# Changing an antibody interface with a HicB antitoxin

The starting design was an antibody Fv modelled against a type II toxin-antitoxin system HicB family antitoxin from Pleurocapsales. It sat across a largely acidic helical stretch of the target and a neighbouring strand.

Target sequence: MDSLKYKIVIQWSNEDNCFLVSLPDFADEQQWVTHGETYQEALENAIEVMDILVEIYQEKGKALPVANTLYNSVA

Starting design: VH: EVKLLESGPGLVQPSQTLSLTCTVSGFSLTDYGVSWVRQPPGKGLEWIAAILSKGHKHYNSALKSRLSINRDTSKSQVFLKMNSLQTEDTAIYFCTRYSLRDAMDYWGPGTMVTVSS VL: DIQMTQSPPSLSASLGDKVTITCQASQDLFGLFAWYQQKPGKAPRQLIRYTDTLELGTPSRFSGSGSGRDFSFSISNVASEDIASYYCLQTLNRPTFGAGTKLEIK

Modelled complex:
């Protein structure tokens, strides 16, 4: 639990005129969980939401999503 | 004890800029954010803007082009400006303590803003 | 933006009834959801945070539940002091209130 290794996707939205963020390990990639006016702000907001979601899962006794990393099959 | 208090002009004219101040005590602005919520007479609650504990700013999408939120953490104050006022901006304006996790757990008493010629 | 659909817009109850108010979000909120009571001329009061966690001082006859995008708020044993408007709020992304429900006691 020293670091979170979940995916963060940041994409520009012409409709919203900002960057939208999804956390694909927690929800469908097209479900936007936060946003930002710059890449930096969007990333910082994404980390804040991710930390809160992990806390909620732990408090409710739910298993955390398995992080889908580049080499999950190798220890 | 957590307290929030709004202050503002009361009566303003159309096309002018609204300036509101929220003065807080009992918590640090670096620990909790502040949001602004308005309520037109007889209507529901509408979130306007927030400044989070790390200083990130969020605005209601429909109002974004007219809004500016800032803070002075050393004075425990949060400032909201709204440009190009219209009569439809007449409402009670509340400031609230805010975070994604705690929601809006403490509210000020609100200040009435009337936009009229 | 996240849309919030709160139902019903108003309801009338007798003392002692159980009433239920619902909110549906346009996406999963992961429980980042709260309920507010507002009496005329007063600021709203937060009753419930985290979908189902009662605030200190909220009577136990109030309850919240829900998951994903569907949330409910109930008052069991409705009392005259429960006359108010009730609002839901999501705080995941750009906080959004429901339209409100006005509760009257007949």
């Amino acid at each position: 639990m020293d670091s979170l290794k979940y995916k963060i996707v940041i994409q520009w939205s012409n409709e919203d005129n900002c960057f939208l963020v999804s956390l694909p390990d927690f929800a469908d990639e097209q479900q936007w969980v936060t946003h930002g006016e710059t890449y930096q702000e969007a990333l910082e907001n994404a980390i804040e939401v991710m930390d809160i979601l992990v806390e909620i899962y732990q408090e409710k006794g739910k298993a955390l999503p398995v992080a889908n990393t580049l080499y999950n099959s190798v220890a | 004890e957590v307290k929030l208090l709004e202050s503002g002009p009361g009566l303003v004219q159309p096309s002018q800029t609204l300036s509101l101040t929220c003065t807080v005590s009992g918590f640090s602005l670096t620990d909790y954010g502040v949001s602004w919520v308005r309520q037109p007479p007889g209507k529901g609650l509408e979130w306007i803007a927030a400044i989070l504990s790390k200083g990130h700013k969020h605005y209601n999408s429909a109002l974004k082009s007219r809004l500016s939120i800032n803070r002075d953490t050393s004075k425990s104050q949060v400032f909201l400006k709204m440009n190009s006022l219209q009569t439809e901006d007449t409402a009670i304006y509340f400031c609230t303590r805010y975070s994604l996790r705690d929601a809006m757990d403490y509210w000020g008493p609100g200040t009435m803003v009337t936009v009229s010629s | 933006d996240i849309q919030m659909t709160q139902s019903p817009p108003s309801l009338s109850a007798s003392l002692g009834d159980k009433v239920t108010i619902t909110c549906q979000a346009s996406q999963d909120l992961f429980g980042l959801f709260a309920w507010y009571q507002q009496k005329p001329g007063k600021a709203p009061r937060q009753l419930i945070r985290y979908t189902d966690t009662l605030e200190l001082g909220t009577p136990s006859r109030f309850s919240g539940s829900g998951s994903g995008r569907d949330f409910s708020f109930s008052i069991s044993n409705v009392a005259s002091e429960d006359i108010a408007s009730y609002y839901c709020l999501q705080t995941l992304n750009r906080p959004t209130f429901g339209a409100g429900t006005k509760l009257e006691i007949k």

All structures and binding effects described here come from prediction rather than measurement. Numbering is sequential along each chain; binder residues are marked VH or VL, and unmarked residues belong to the target.

Along the helix, VH His56 hydrogen-bonded to Glu44 and Asn45, VH Leu100 lay against Ile52, and VL Leu32 and VL Tyr50 covered Ile56. VL Phe30 touched Phe26 and Leu53. VH His58 and VL residues 92–94 met the strand from Val33 to His35. Salt bridges joined VH Lys64 to Glu37, VH Arg101 to Glu55 and Glu59, and VL Asp52 to Lys60.

Each trial altered the parent sequence, meaning the best design up to that point.

## Trial 1: VH K57P + VH R101S + VL L92F + VL R94I

Next to the parent sequence, the variant with these four changes was predicted to bind far worse. VH Arg101 had supplied salt bridges, VL Leu92 and VL Arg94 had rested on Val33 and His35, and VH Lys57 had only grazed Glu41. The variant could not be placed reliably, so the cause remained unresolved.

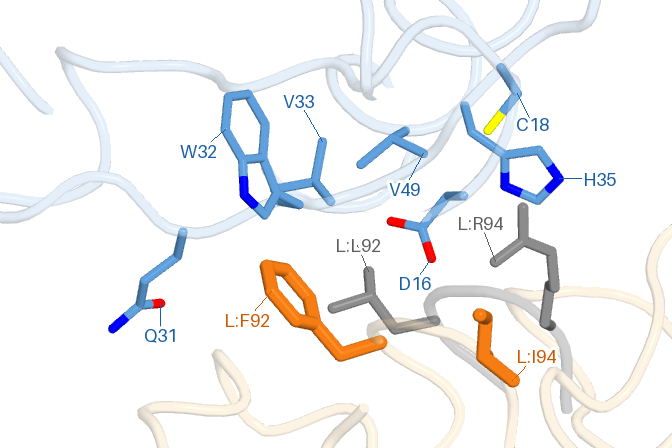
VL L92F + VL R94I near target Val33 and His35, with old side chains gray, new ones orange and target residues blue. Here and below, any dashes link polar atoms that lie close in one sampled model; the text goes by what most predictions agree on, which may be fewer bonds.

## Trial 2: VH H58V + VH R101F + VL F30Y + VL N93L

Predicted binding by this variant trailed far behind that of the parent sequence. Nonpolar side chains replaced both hydrogen-bond partners of His35 and the arginine facing Glu55 and Glu59, while VL position 30 gained a hydroxyl. Lost polar pairing may have mattered, but no dependable pose emerged to support this.

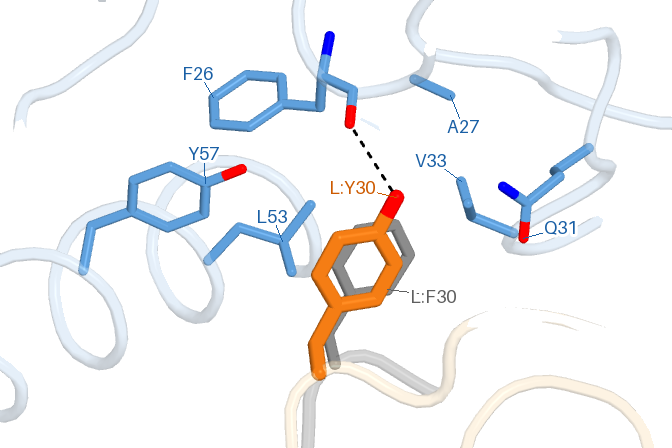
VL F30Y near target Phe26, Ala27 and Leu53.

## Trial 3: VH H56D + VH L100E + VL D52S + VL N93S

In terms of computed binding, this combination was a large step backward from the parent sequence. The new contacts were uncertain. Carboxylates replacing the partners of Glu44 and Ile52 could have been repelled by the acidic helix, and the serines removed the charge facing Lys60 and shortened a partner of His35.

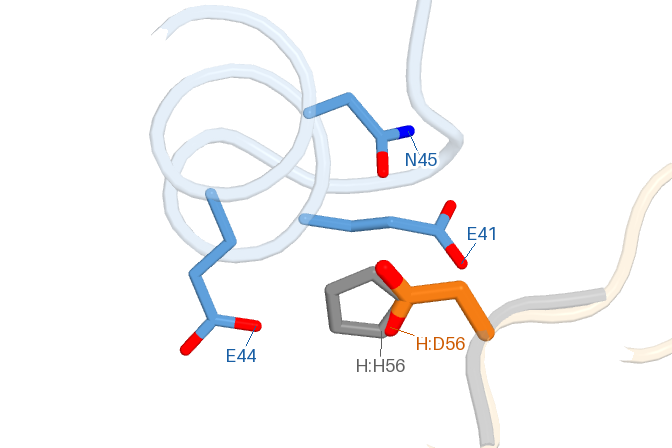
VH H56D near target Glu41, Glu44 and Asn45, with the variant laid onto the earlier design's pose.

## Trial 4: VH H56Y + VH H58P + VL Y50R + VL R94V

The binder bearing these changes was predicted to engage the target about as tightly as the parent sequence did, and was not kept. VH Tyr56 retained the hydrogen bond to Glu44 but not to Asn45. VH Pro58 lost hold of His35, which VL Val94 only brushed. VL Arg50 stayed on Ile56 while adding a salt bridge to Glu59 and a backbone hydrogen bond with Lys60, so gains may have offset losses.

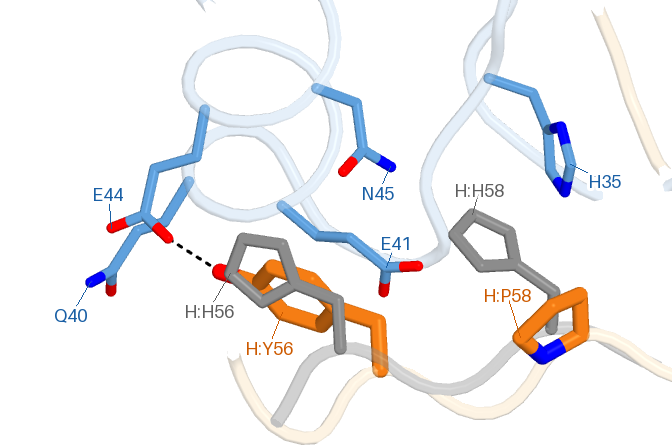
VH H56Y + VH H58P near target His35, Glu41 and Glu44.

## Trial 5: VH H56N + VH H58Y + VH Y98F + VL N93T

Next to the parent sequence, this variant was expected to bind about equally well. VH Asn56 hydrogen-bonded to Asn45 and Glu48, and VH Tyr58 lay against His35 and Asn45 without the former hydrogen bond. VL Thr93 only skimmed the strand, the Lys60 salt bridge disappeared, and VH position 98 still made no lasting contact. The larger ring at VH position 58 perhaps compensated. The starting design remained the parent.

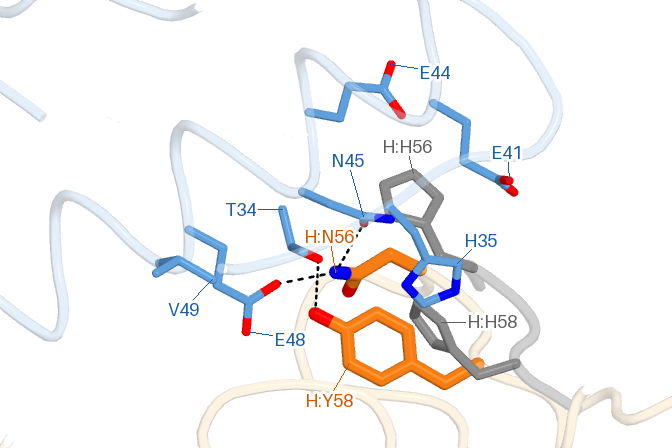
VH H56N + VH H58Y near target His35, Asn45 and Glu48.

## Trial 6: VH H58W

Predicted binding by the VH H58W variant surpassed that of the parent sequence. Tryptophan stayed against His35 but gave up histidine's hydrogen bond, and VL Arg94 formed one instead. VL Phe30 and VL Leu32 gained packing on Val33 and Leu53, although VH His56 lost some contact. The broad indole ring may have seated the Fv more favorably. The change was carried forward.

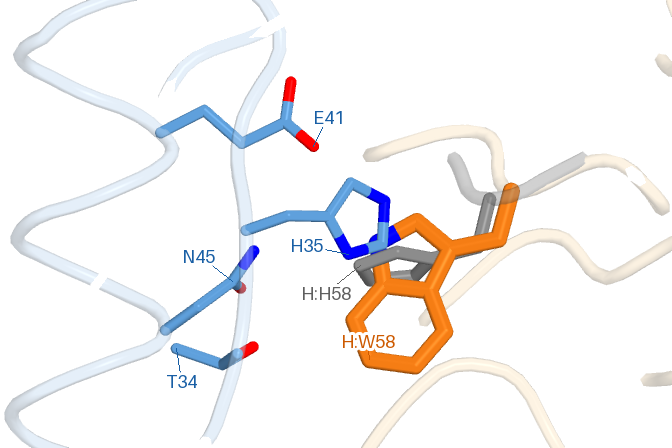
VH H58W near target His35, Glu41 and Asn45.

## Trial 7: VL D28S + VL D52N + VL T53G + VL N93S

For modelled binding, these changes were a major setback relative to the parent sequence. Lys60 lost both its salt bridge with VL Asp52 and its hydrogen bond with VL Thr53. The two serines scarcely reached Gln31 and the strand, His35 lost its hydrogen bonds to VL, and VL Asp1 approached the like-charged Asp16. The accumulated polar losses probably contributed, though none was isolated.

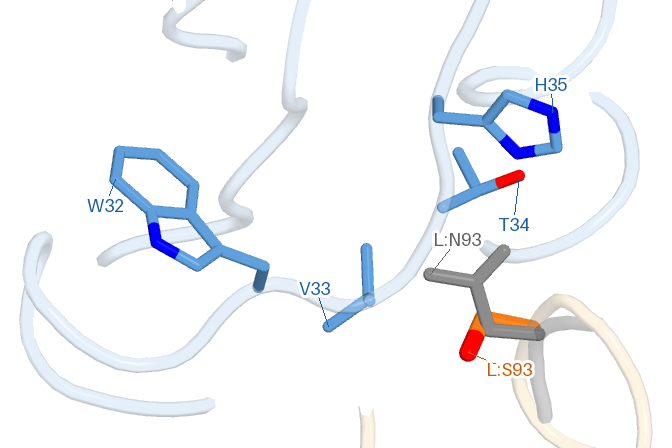
VL N93S near target Val33, Thr34 and His35.

## Trial 8: VL R94L

The binder bearing VL R94L was computed to hold the target about as tightly as the parent sequence did. Leucine preserved packing against His35 without arginine's hydrogen bond, and VL Leu32 lost contact with Leu53. Covering His35 apparently sufficed without a positive charge. The parent kept its arginine.

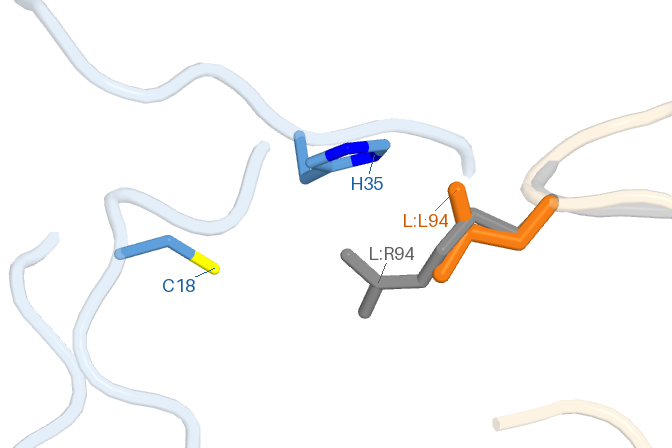
VL R94L near target Cys18 and His35.

## Trial 9: VL G31W

Compared with the parent sequence, the VL G31W variant was predicted to bind better. Glycine had made no consistent contact, whereas tryptophan spread across Ile56, Tyr57, Lys60 and Lys62. Lysine's long hydrocarbon stem can support an aromatic ring much as a nonpolar residue does. VL Tyr50 also gained a backbone hydrogen bond with Lys60. These additions seemingly outweighed packing lost elsewhere at Val33, Ile52 and Leu53, and the change joined VH H58W in the parent.

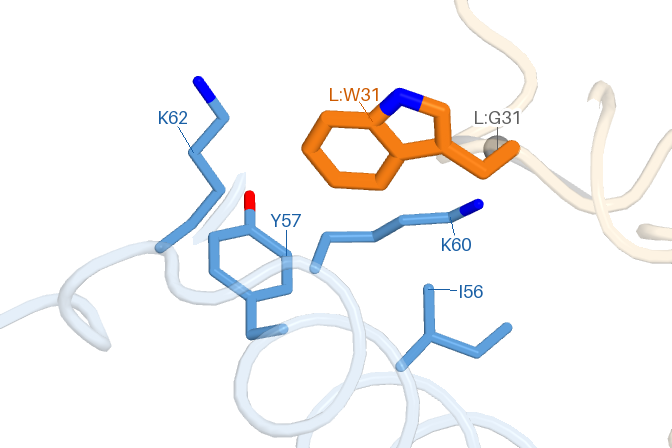
VL G31W near target Ile56, Tyr57, Lys60 and Lys62.

## Trial 10: VH R101N

Computed binding by the VH R101N variant resembled that of the parent sequence. Arginine had paired with Glu55, while asparagine made only glancing contact with Ile52 and Glu55. A salt bridge may contribute little overall because both charges must shed water to form it. The change was not retained.

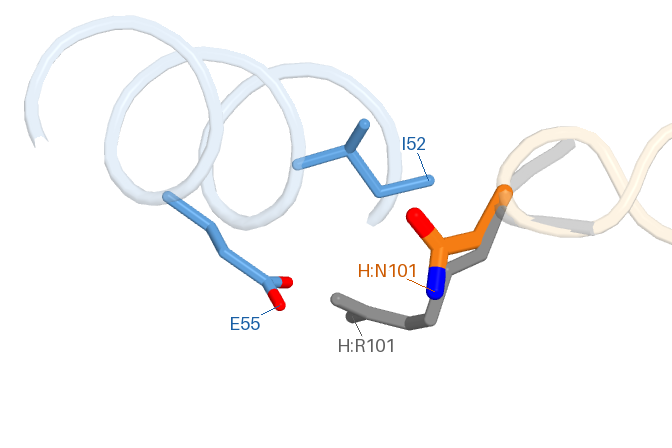
VH R101N near target Ile52 and Glu55.

## Trial 11: VL D28E + VL F30T + VL N93S + VL R94S

In predicted binding, this set was a long step backward from the parent sequence. VL Thr30 touched Val33 instead of Phe26, Ala27 and Leu53, the serines lost the hydrogen bonds to His35, and VL Glu28 no longer held Gln31. The Fv shifted, gaining VH contacts at Glu41 and Asn45 but losing interactions with Trp32, Glu37 and Ile52. The smaller side chains may have left VL poorly anchored.

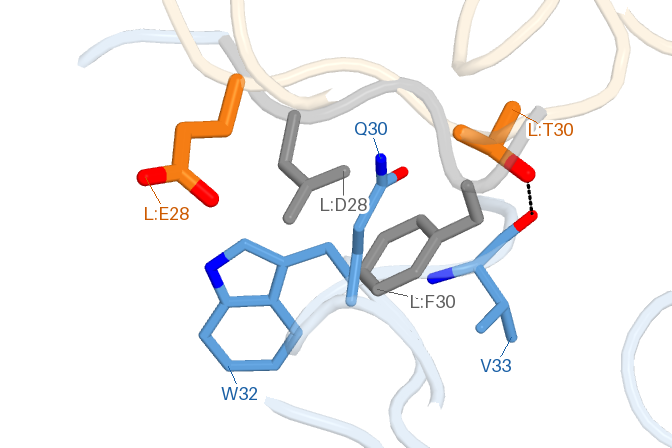
VL F30T + VL D28E near target Gln30, Trp32 and Val33, with the old binder laid onto the new pose.

## Trial 12: VL N93D

The binder bearing VL N93D was predicted to engage the target about as tightly as the parent sequence did. Aspartate, similar in shape to asparagine, kept the hydrogen bond to His35 and added one to Thr34, but left Val33. VL Arg94 lost its own bond to His35. The exchange appeared balanced, and the parent was unchanged.

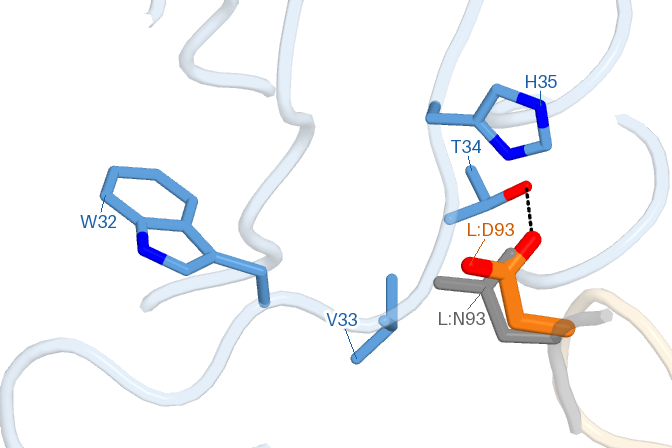
VL N93D near target Val33, Thr34 and His35.

## Trial 13: VL W31D

Next to the parent sequence, the VL W31D variant was modelled to bind about equally well. Tryptophan's broad packing gave way to salt bridges with Lys60 and Lys62. This suggested two ways to satisfy the same patch: covering its nonpolar surface or pairing with its charges. Tryptophan stayed in the parent.

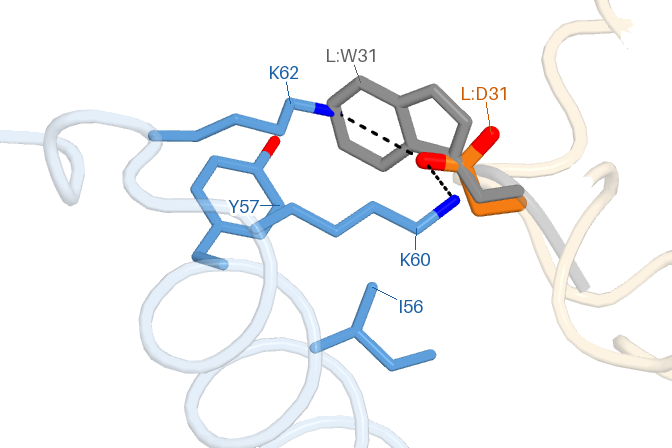
VL W31D near target Ile56, Tyr57, Lys60 and Lys62.

## Trial 14: VH W58H

Predicted binding by the VH W58H variant trailed that of the parent sequence. The restored histidine regained its hydrogen bond to His35, while VL Arg94 lost its own. This mirrored trial 6 and suggested that the larger ring was worth more than histidine's direct bond. VH Trp58 was kept.

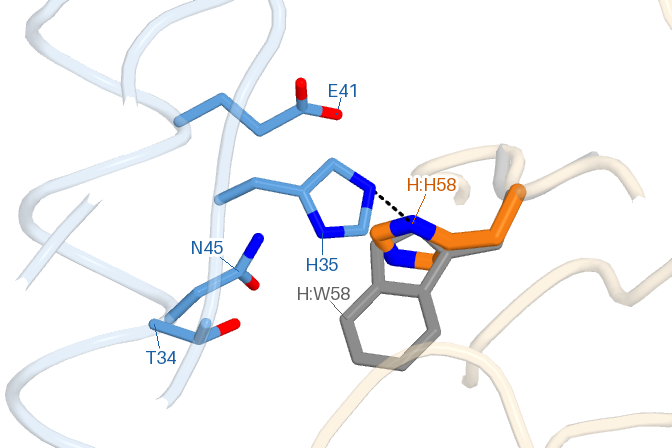
VH W58H near target His35, Glu41 and Asn45.

## Trial 15: VH R101D

In terms of computed binding, VH R101D was neither a gain nor a loss relative to the parent sequence. Aspartate rested against Ile52 and put a negative charge beside Glu55, arginine's former partner. Tolerance of even a charge reversal implied that this salt bridge mattered little. The parent retained arginine.

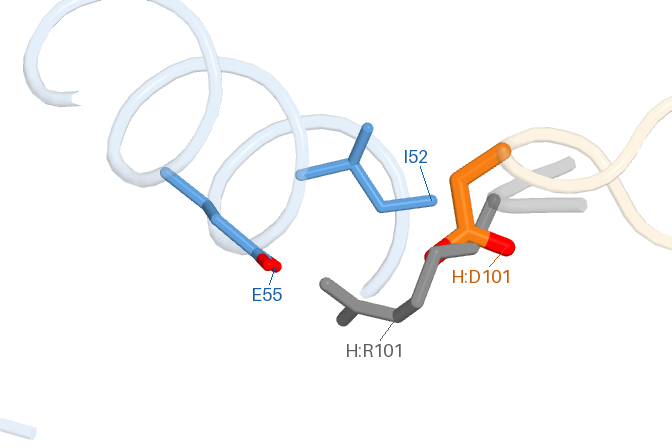
VH R101D near target Ile52 and Glu55.

## Trial 16: VL F30L + VL T51V + VL T91I + VL N93D

The binder bearing these changes was predicted to engage the target more tightly than the parent sequence did. VL Leu30 kept Ala27 and Leu53 but released Phe26, and VL Asp93 held Thr34 and His35 but not Val33. VL positions 51 and 91 had no stable target contact before or after.

Across the interface, VH Lys54 now touched Glu44, VH Trp58 hydrogen-bonded to Glu41, and VH Leu100 reached Glu48. A subtle reseating may explain the gain, but no single change could be credited. All four were carried forward.

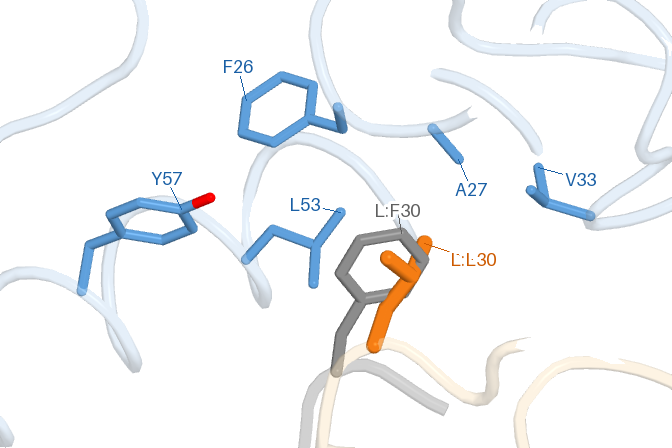
VL F30L near target Phe26, Ala27 and Leu53.

## Trial 17: VH H56N + VH W58F + VL W31D + VL D93T

Beside the parent sequence, this variant was expected to bind far worse. VH Phe58 could not reproduce tryptophan's hydrogen bonds to His35 and Glu41, and VL Thr93 touched Val33 instead of Thr34 and His35. VH Asn56 added a bond to Asn45, while VL Asp31 again exchanged packing for salt bridges. Since that exchange had been tolerated alone, a weakened hold around His35 was a plausible cause.

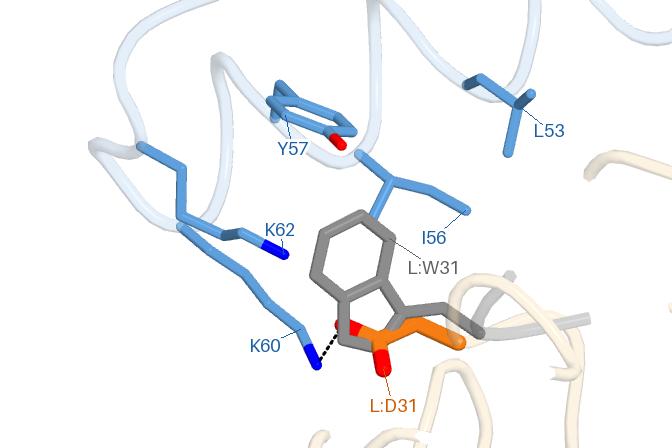
VL W31D near target Ile56, Tyr57, Lys60 and Lys62.

## Trial 18: VH S53T + VL L30I + VL Y50D + VL D93G

Modelled binding by this variant fell far short of that of the parent sequence. VL Asp50 brought a like charge near Glu59, where tyrosine had packed. VL Gly93 formed a main-chain hydrogen bond with Val33, but His35 lost its bonds to VL positions 93 and 94. VL Ile30 added contact with Phe26, and VH Thr53 lost only a faint touch on Glu48. Repulsion and the losses at His35 may have outweighed new salt bridges from VH Arg101 and VL Arg49 to Glu59.

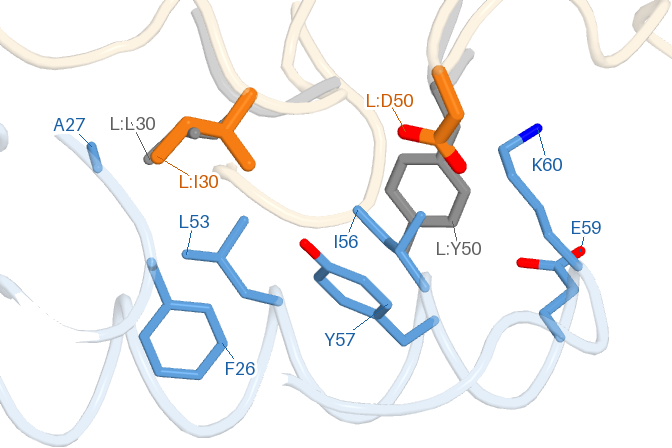
VL L30I + VL Y50D near target Phe26, Leu53, Ile56 and Glu59.

## The resulting design: VH H58W + VL F30L + VL G31W + VL T51V + VL T91I + VL N93D

The best design came from trial 16. It was predicted to bind far better than the starting design, and its interface was modelled with confidence.

Final sequence: VH: EVKLLESGPGLVQPSQTLSLTCTVSGFSLTDYGVSWVRQPPGKGLEWIAAILSKGHKWYNSALKSRLSINRDTSKSQVFLKMNSLQTEDTAIYFCTRYSLRDAMDYWGPGTMVTVSS VL: DIQMTQSPPSLSASLGDKVTITCQASQDLLWLFAWYQQKPGKAPRQLIRYVDTLELGTPSRFSGSGSGRDFSFSISNVASEDIASYYCLQILDRPTFGAGTKLEIK

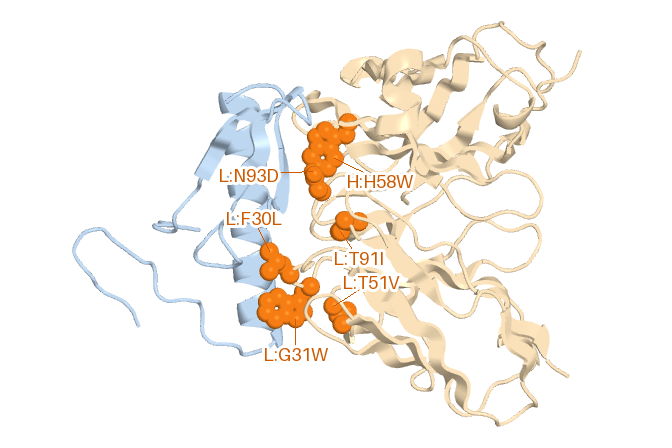
The whole final complex, with the target pale blue, the binder pale orange and side chains that differ from the start as orange spheres.

## What this target wants from a binder

The predictions favored firm contact at two sites. Around His35, they preferred tryptophan to histidine at VH position 58, supported by asparagine or aspartate at VL position 93 and a side chain large enough to pack, such as arginine or leucine, at VL position 94. Near Lys60 and Lys62, they preferred tryptophan to glycine at VL position 31, with aspartate serving about as well.

Elsewhere, the favored design covered Ile52, Leu53 and Ile56 with VH Leu100, VL Leu30, VL Leu32 and VL Tyr50, and paired Lys60 with VL Asp52 and VL Thr53. The charge at VH position 101 made little predicted difference.

The computed results argued against serine or glycine at VL position 93, a small polar residue at VL position 30, removal of the partners of Lys60, and acidic residues at VH positions 56 and 100 or VL position 50. These cautions all came from combined changes, so they were less certain than the individually tested preferences at VH position 58 and VL position 31.